Our starting design is an 87-residue minibinder that lays its first and third helices against a bacterial DUF2795 domain-containing protein.

Target sequence: MAQQQRHPAPGPRTPNPVQVQKYLGGIDYPAGKEDIVKRAHAEGADKTVMDALERIPDQEYSSPTAVSKALGQLH

Starting binder sequence: SFAEIMRLFDLLDEQIADPPRDMSIAEKERALANAKRTLAELRDKLAEYRRQYGDSPELEYIFRFDQNAIKKLERELEAEKARVAAQ

Folding the sequences together gives this model.
């Protein structure tokens, strides 16, 4: 099946946004991007997860759902 | 489906977001009631998902986070009502 797109869709390399949550337990929300990235690193997230988290907007996240939504919207 | 579950979580986040300063007690009660209804629908959808695909501790964590957020908002609203009644 050939498909032409103007913008890249997320590929199979993008981690499942909900599965990323296993590295983010214990975060006190609201939390900034830096806190989220540091927590995931401390919990042993691999490069694929860390690369995705580095790409979310640099903003305050009010909930785990907000982080998962941001991950799901990456290109 | 997973996508439906995530849409409901997103809707719930919107329903429990910090209210504007001028939101009345009645408006806050209505928002809280809507959030409780969405949480109940999420519970049903998560039970369905669990039967089809097995347990997901990650989805359960998000559900419990929102459940606790609703409980906190409910406590805050009751405190506001008590303060107003004492004036």
């Amino acid at each position: 099946m050939a498909q032409q797109q103007r913008h890249p869709a997320p590929g199979p390399r993008t981690p499942n946004p909900v599965q990323v949550q296993k590295y983010l337990g214990g975060i006190d929300y609201p939390a900034g991007k830096e806190d989220i990235v540091k927590r995931a690193h401390a919990e042993g997230a691999d490069k694929t997860v860390m690369d995705a988290l580095e790409r979310i907007p640099d903003q305050e996240y009010s909930s785990p759902t907000a982080v998962s939504k941001a991950l799901g919207q990456l290109h | 489906s997973f996508a439906e579950i995530m849409r409901l979580f997103d809707l719930l986040d919107e329903q429990i977001a910090d209210p504007p300063r001028d939101m009345s007690i009645a408006e806050k009660e209505r928002a809280l009631a809507n959030a409780k209804r969405t949480l109940a629908e999420l519970r049903d959808k998560l039970a369905e998902y669990r039967r089809q695909y097995g347990d997901s501790p990650e989805l359960e964590y998000i559900f419990r986070f929102d459940q606790n957020a609703i409980k906190k908002l409910e406590r805050e609203l009751e405190a506001e009502k008590a303060r107003v009644a004492a004036q």

Every structure and outcome here is a computed prediction about the interface, and none has been tested by experiment.

From helix 1, the binder's F2 and M6 rest on the target's V18, and its F9 and D13 lie against the target's T65. Binder D13 also forms a hydrogen bond with target S63, while binder D10 makes a salt bridge with target K69. From helix 3, the binder's E58 stretches across the target's V18, Q19, Q21 and K22, and its L59, Y61 and I62 meet the target's V18, P64 and Q21, respectively. Binder F65 sits against target Y29, S63 and P64.

Each step mutates the binder and compares the result with the reference, the best design so far.

What happens if we change A to I at position 17, in helix 1? The modelled interface improves. Alanine has no lasting contact with the target, whereas isoleucine reaches S62 in a target loop, and the binder's neighbouring D18 gains a hydrogen bond to the same serine. The larger, branched side chain probably fills space that a methyl group leaves empty. This variant becomes the reference.

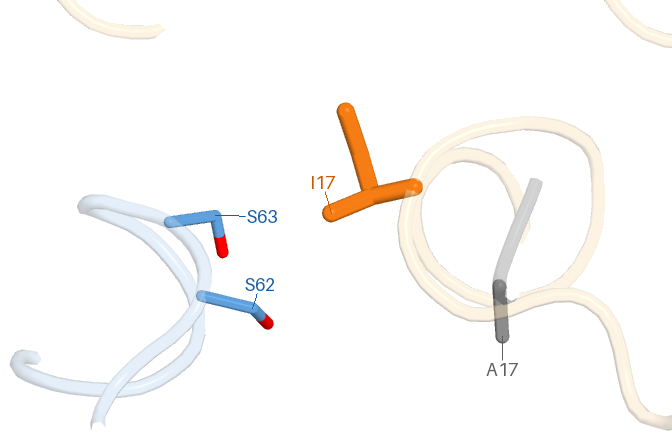
A to I at position 17 beside target S62 and S63, with the old side chain in gray, the new one in orange and the target's residues in blue. Throughout, dashed lines are the polar contacts of just the one model drawn; the description keeps to bonds found in a majority of the models.

What does F to I at position 65, in helix 3, do? The modelled interface deteriorates sharply. Phenylalanine lies against the target's Y29, S63 and P64, but with isoleucine the binder cannot be placed reliably, so there are no new contacts to inspect. Both residues are hydrophobic, which suggests that size and shape matter here: a flat aromatic ring is a good partner for proline and tyrosine. The reference keeps F65.

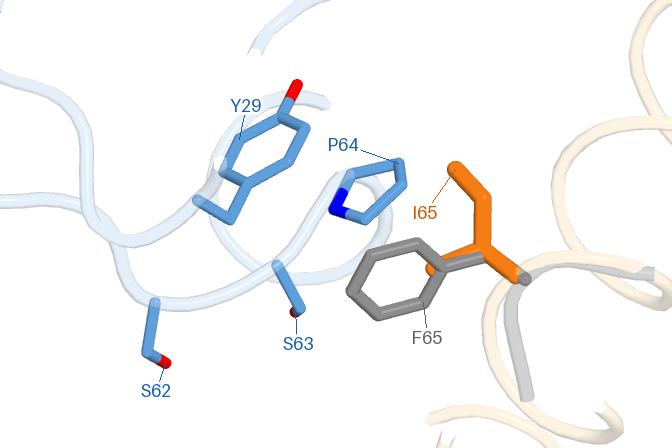
F to I at position 65, overlaid on the reference pose, with target Y29, S62, S63 and P64.

And how does F to H at position 65 fare? Again there is a large deterioration in the modelled interface, and we keep phenylalanine. The prediction settles on no dependable arrangement of the two proteins. Histidine is aromatic, but smaller and more polar, so it may be a poor substitute against the target's Y29 and P64.

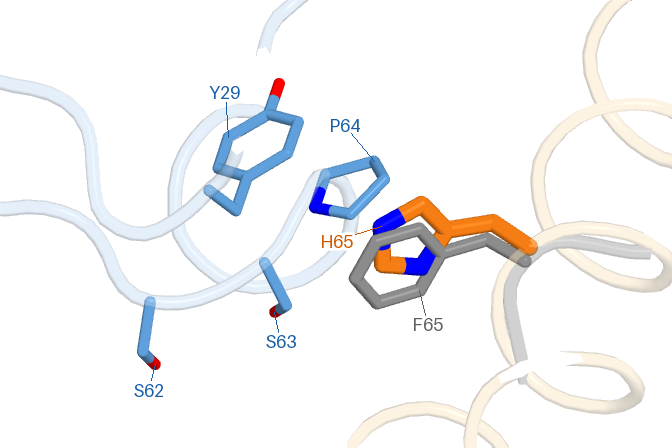
F to H at position 65, superimposed on the reference pose, near target Y29, S62, S63 and P64.

Back in helix 1, what follows from D to Y at position 13? The modelled interface becomes much worse. Aspartate forms a hydrogen bond with target S63 and fits against target T65, while the tyrosine variant has no trustworthy docked position. A plausible reading is that the bulky ring both crowds this spot and gives up a short polar contact. D13 stays.

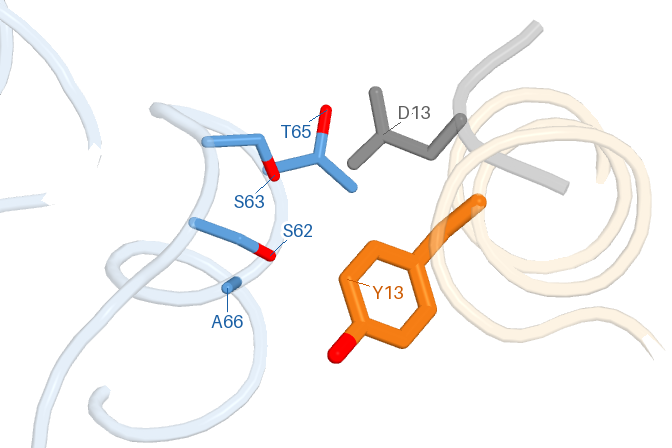
D to Y at position 13, with target S62, S63, T65 and A66.

Suppose we combine F to E at position 9 with I to E at position 62? The pair makes the modelled interface deteriorate severely, and neither mutation is kept. In the reference, binder F9 rests on target T65, and binder I62 grazes target Q21, P64, T65 and S68. With two glutamates, no convincing complex emerges. Partly burying two charges is likely to be costly, though this step cannot divide the blame between them.

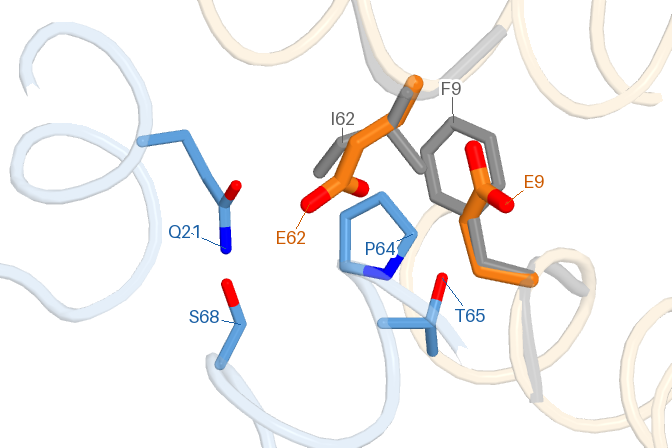
F to E at position 9 and I to E at position 62, overlaid on the reference pose, with target Q21, P64, T65 and S68.

What about a single mutation, I to S at position 62? Here too the modelled interface deteriorates greatly. Although isoleucine touches the target only lightly, the binder's placement becomes uncertain with serine. A small polar group may leave a hollow in the interface or give the binder's own helices less support. Light contact does not make a residue dispensable, and the reference is unchanged.

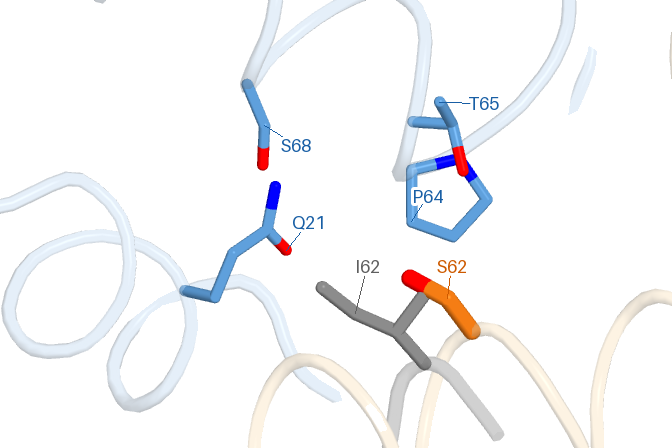
I to S at position 62, among target Q21, P64, T65 and S68.

Where does F to Q at position 65 take us? To a far poorer modelled interface, so the mutation is set aside. We lose any reliable picture of how the binder meets the target's Y29, S63 and P64. Glutamine has length but is flexible and polar, and, like isoleucine and histidine, it presumably cannot supply phenylalanine's broad nonpolar face.

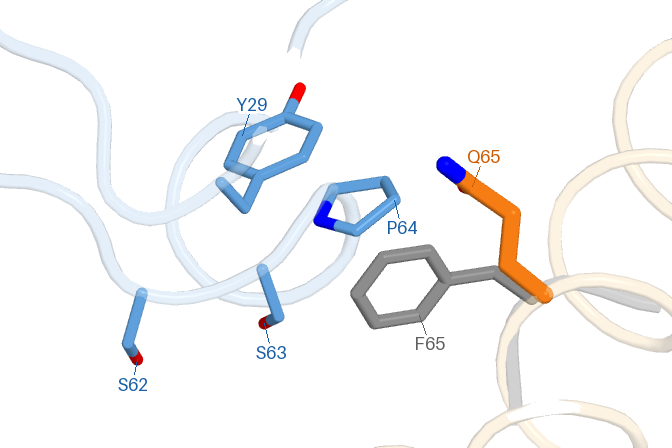
F to Q at position 65, placed on the reference pose, beside target Y29, S62, S63 and P64.

How does the design respond to F to R at position 9? Its modelled interface deteriorates steeply. The ring that covers target T65 is gone, and the variant finds no well-defined seat on the target. Because this mutation comes alone, it shows that position 9 matters in its own right, probably because the spot suits a nonpolar surface better than a charged group that needs water. We retain F9.

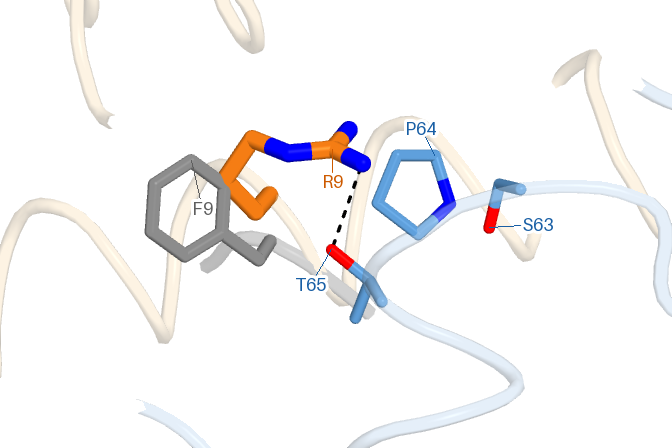
F to R at position 9, with target S63, P64 and T65.

What comes of pairing F to V at position 2 with I to M at position 62? Together they improve the modelled interface. Valine only brushes target V18, on which phenylalanine rested, while methionine settles against target Q21 and T65, which isoleucine merely grazed. Methionine's flexible, unbranched chain may fit this space better while staying nonpolar, but neither mutation is tried alone, so the credit belongs to the pair. Both join I17 in the new reference.

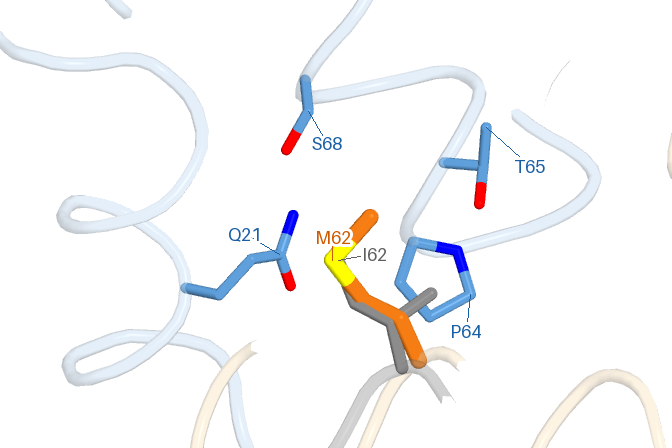
I to M at position 62, with target Q21, P64, T65 and S68.

What is the effect of D to Y at position 10? The modelled interface stays about level. In the current reference, aspartate only skims the target's T65 and K69. Tyrosine lies against both, but the binder's F9 loses its packing on target T65, so the gain and the loss may cancel. The reference keeps D10.

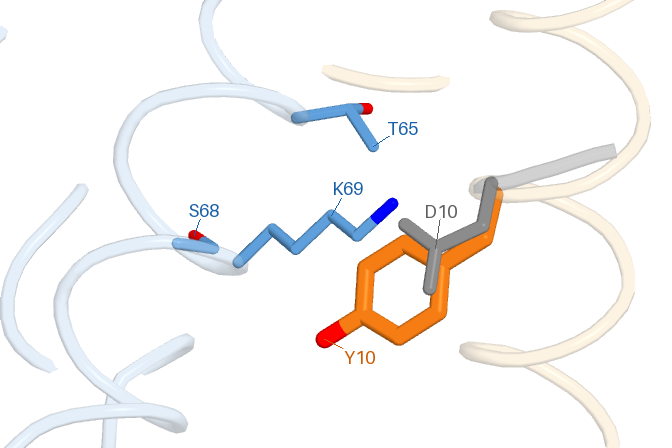
D to Y at position 10, near target T65, S68 and K69.

Now take V to Y at position 2 together with E to R at position 80: what do you expect? The modelled interface deteriorates, and both are dropped. Tyrosine makes fuller contact with target V18 than valine does, and binder D10 gains a salt bridge to target K69, but binder M6 loses its hold on V18. Position 80 has no persistent target contact with either residue. Tyrosine may be displacing M6, although an indirect effect of the charge reversal cannot be excluded.

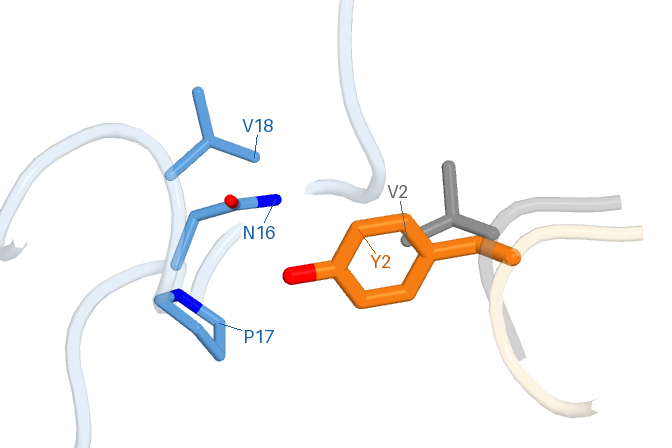
V to Y at position 2, beside target N16, P17 and V18.

What if we change M to Q at position 6? The result is a poorer modelled interface. Methionine nestles against target V18, whereas glutamine hardly reaches it. The two side chains are similar in length, so the likely difference is chemical: a polar amide is less suited to valine's methyl groups than a nonpolar thioether is. M6 remains.

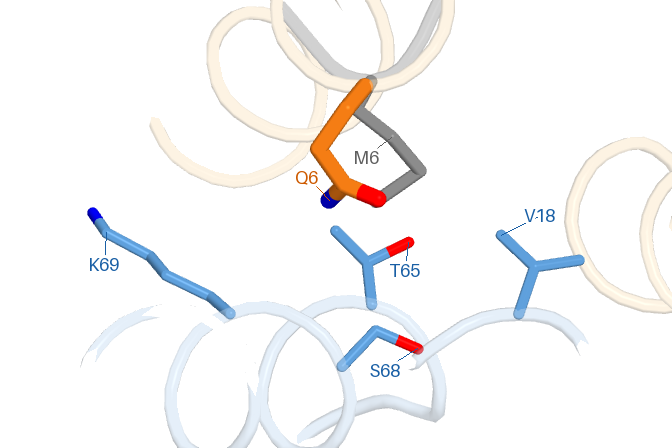
M to Q at position 6, with target V18, T65, S68 and K69.

Turning to helix 3, how does E to T at position 58 compare? The modelled interface deteriorates by a wide margin. Glutamate spans the target's V18, Q21 and K22. Threonine keeps the first two contacts but misses K22, and binder M6 also stops packing against target V18. Glutamate's reach probably matters, perhaps helped by its negative charge near the lysine, and we keep it.

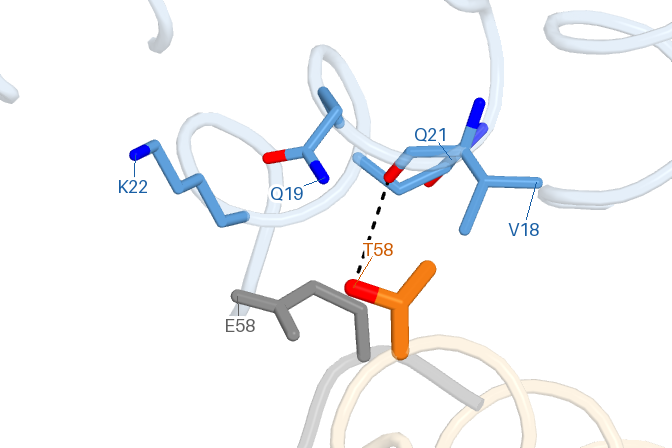
E to T at position 58, facing target V18, Q19, Q21 and K22.

And E to D at position 58, combined with F to V at position 65? This brings a major deterioration of the modelled interface, and the reference stands. The original residues cover two separate target patches, one around Q21 and one around P64, and with both shortened no credible complex is predicted. Given the other mutations at position 65, valine could be enough to explain this, so we cannot tell whether aspartate alone would be tolerated.

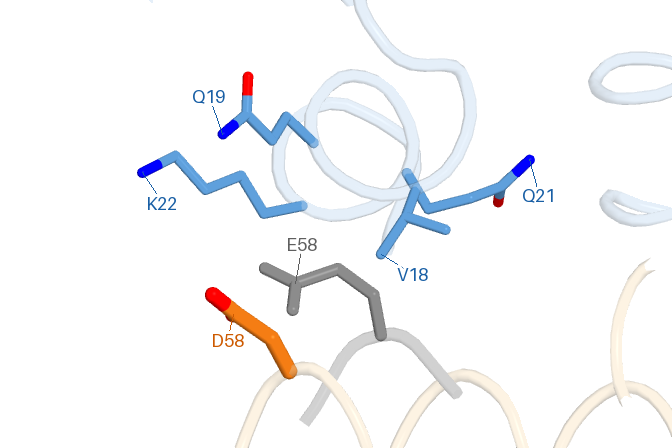
E to D at position 58, with target V18, Q19, Q21 and K22.

What do we get from D to M at position 66? The modelled interface deteriorates, so binder D66 stays. Both side chains make only glancing contact with target T65, and the contacts do not explain the difference.

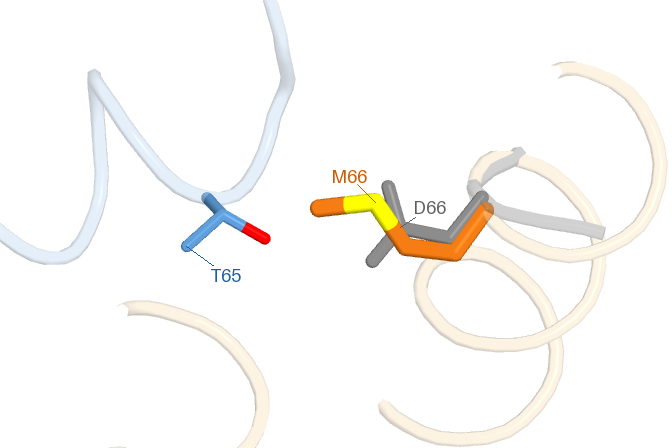
D to M at position 66, next to target T65.

How do E to Y at position 58 and Y to L at position 61 behave together? They leave the modelled interface far worse, and neither is carried forward. In the reference, glutamate lies across target V18, Q21 and K22, and tyrosine rests on target P64, but the variant's position on the target is unresolved. Replacing the acid with a bulky ring, taking a ring away from the proline, or both could be responsible.

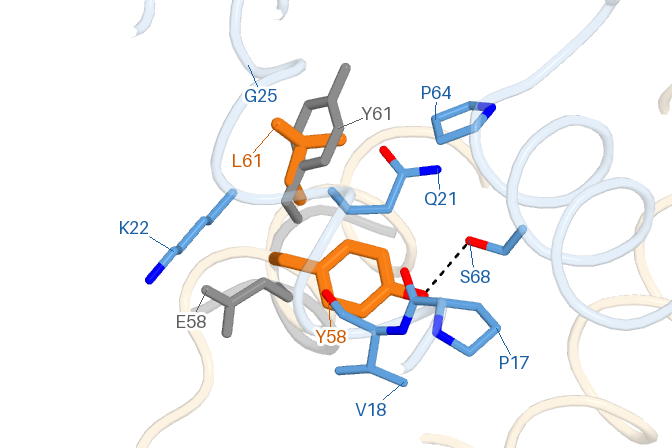
E to Y at position 58 and Y to L at position 61, with target residues including V18, Q21, K22 and P64.

What does F to H at position 65 do now that the reference carries V2 and M62? Once more the modelled interface deteriorates heavily, and F65 is retained. This time there is a complex to examine. Histidine meets target S63 and P64 but loses phenylalanine's contact with Y29. Elsewhere, binder M6 loses its packing on target V18, as does binder I17 on target S62. This suggests that the phenyl ring helps seat the whole binder.

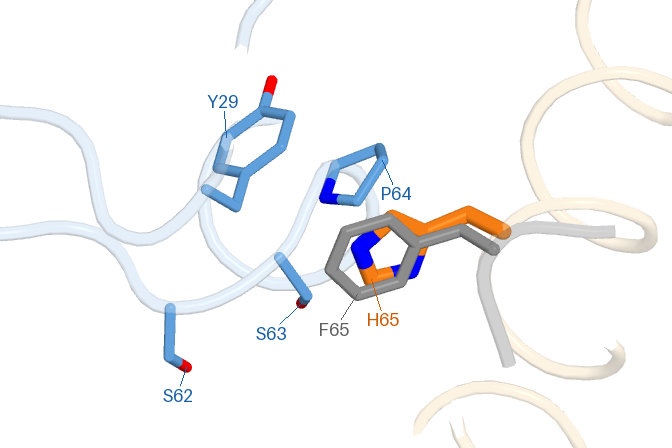
F to H at position 65, with target Y29, S62, S63 and P64.

What happens with E to R at position 14, in helix 1? The modelled interface improves, and this variant becomes the reference. Glutamate has no consistent target contact, while arginine sits near target K69, a pairing of positive charges that would ordinarily be unfavorable. However, binder D10 gains a salt bridge with that lysine. Perhaps replacing an acid one helical turn from D10 helps orient it, but arginine's own contact does not account for the gain.

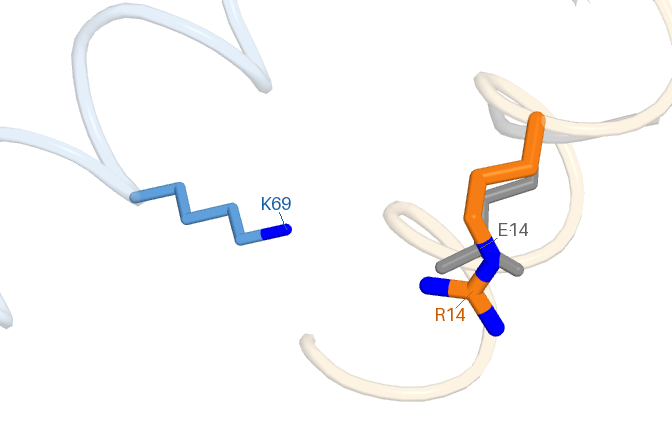
E to R at position 14, beside target K69.

That variant is the best of the series, with a confidently predicted interface that ranks far above the starting design's. It carries F to V at position 2, E to R at position 14, A to I at position 17 and I to M at position 62.

Final binder sequence: SVAEIMRLFDLLDRQIIDPPRDMSIAEKERALANAKRTLAELRDKLAEYRRQYGDSPELEYMFRFDQNAIKKLERELEAEKARVAAQ

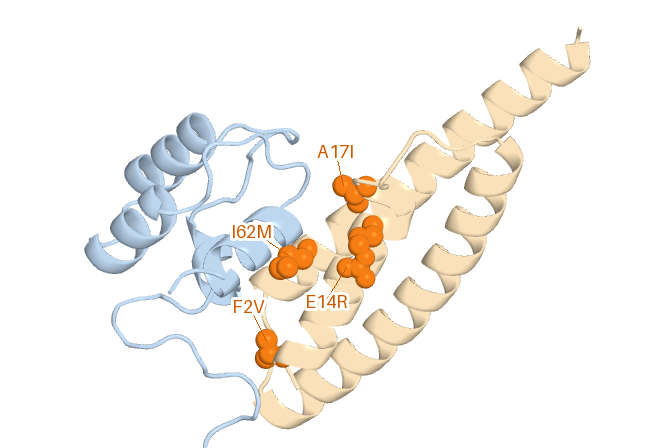
The whole final complex, with the target in pale blue, the binder in pale orange and the side chains that differ from the start as orange spheres.

So what does this target want from a binder? On helix 3, the predictions favor phenylalanine at position 65 against the target's Y29, S63 and P64, and a long glutamate at position 58 reaching across its V18, Q21 and K22. Position 62 is best served by a substantial nonpolar side chain near target Q21 and T65, with methionine favored when paired with valine at position 2. Binder L59 and Y61 add packing on target V18 and P64, though neither is tested alone.

On helix 1, the predictions favor methionine at position 6 on target V18, phenylalanine at position 9 on target T65, and isoleucine at position 17 against the target's S62 and S63 loop. Between them belong a compact aspartate at position 13, hydrogen bonded to target S63, and arginine at position 14. Aspartate at position 10 pairs with target K69, although tyrosine does about as well in the design where it is tried.

The models argue against polar or charged replacements for the nonpolar residues at positions 6, 9, 62 and 65, a smaller side chain at 65, a bulky ring at 13, threonine at 58 and methionine at 66. They also favor judging the interface as a whole, since a contact gained at one position can come with another lost nearby.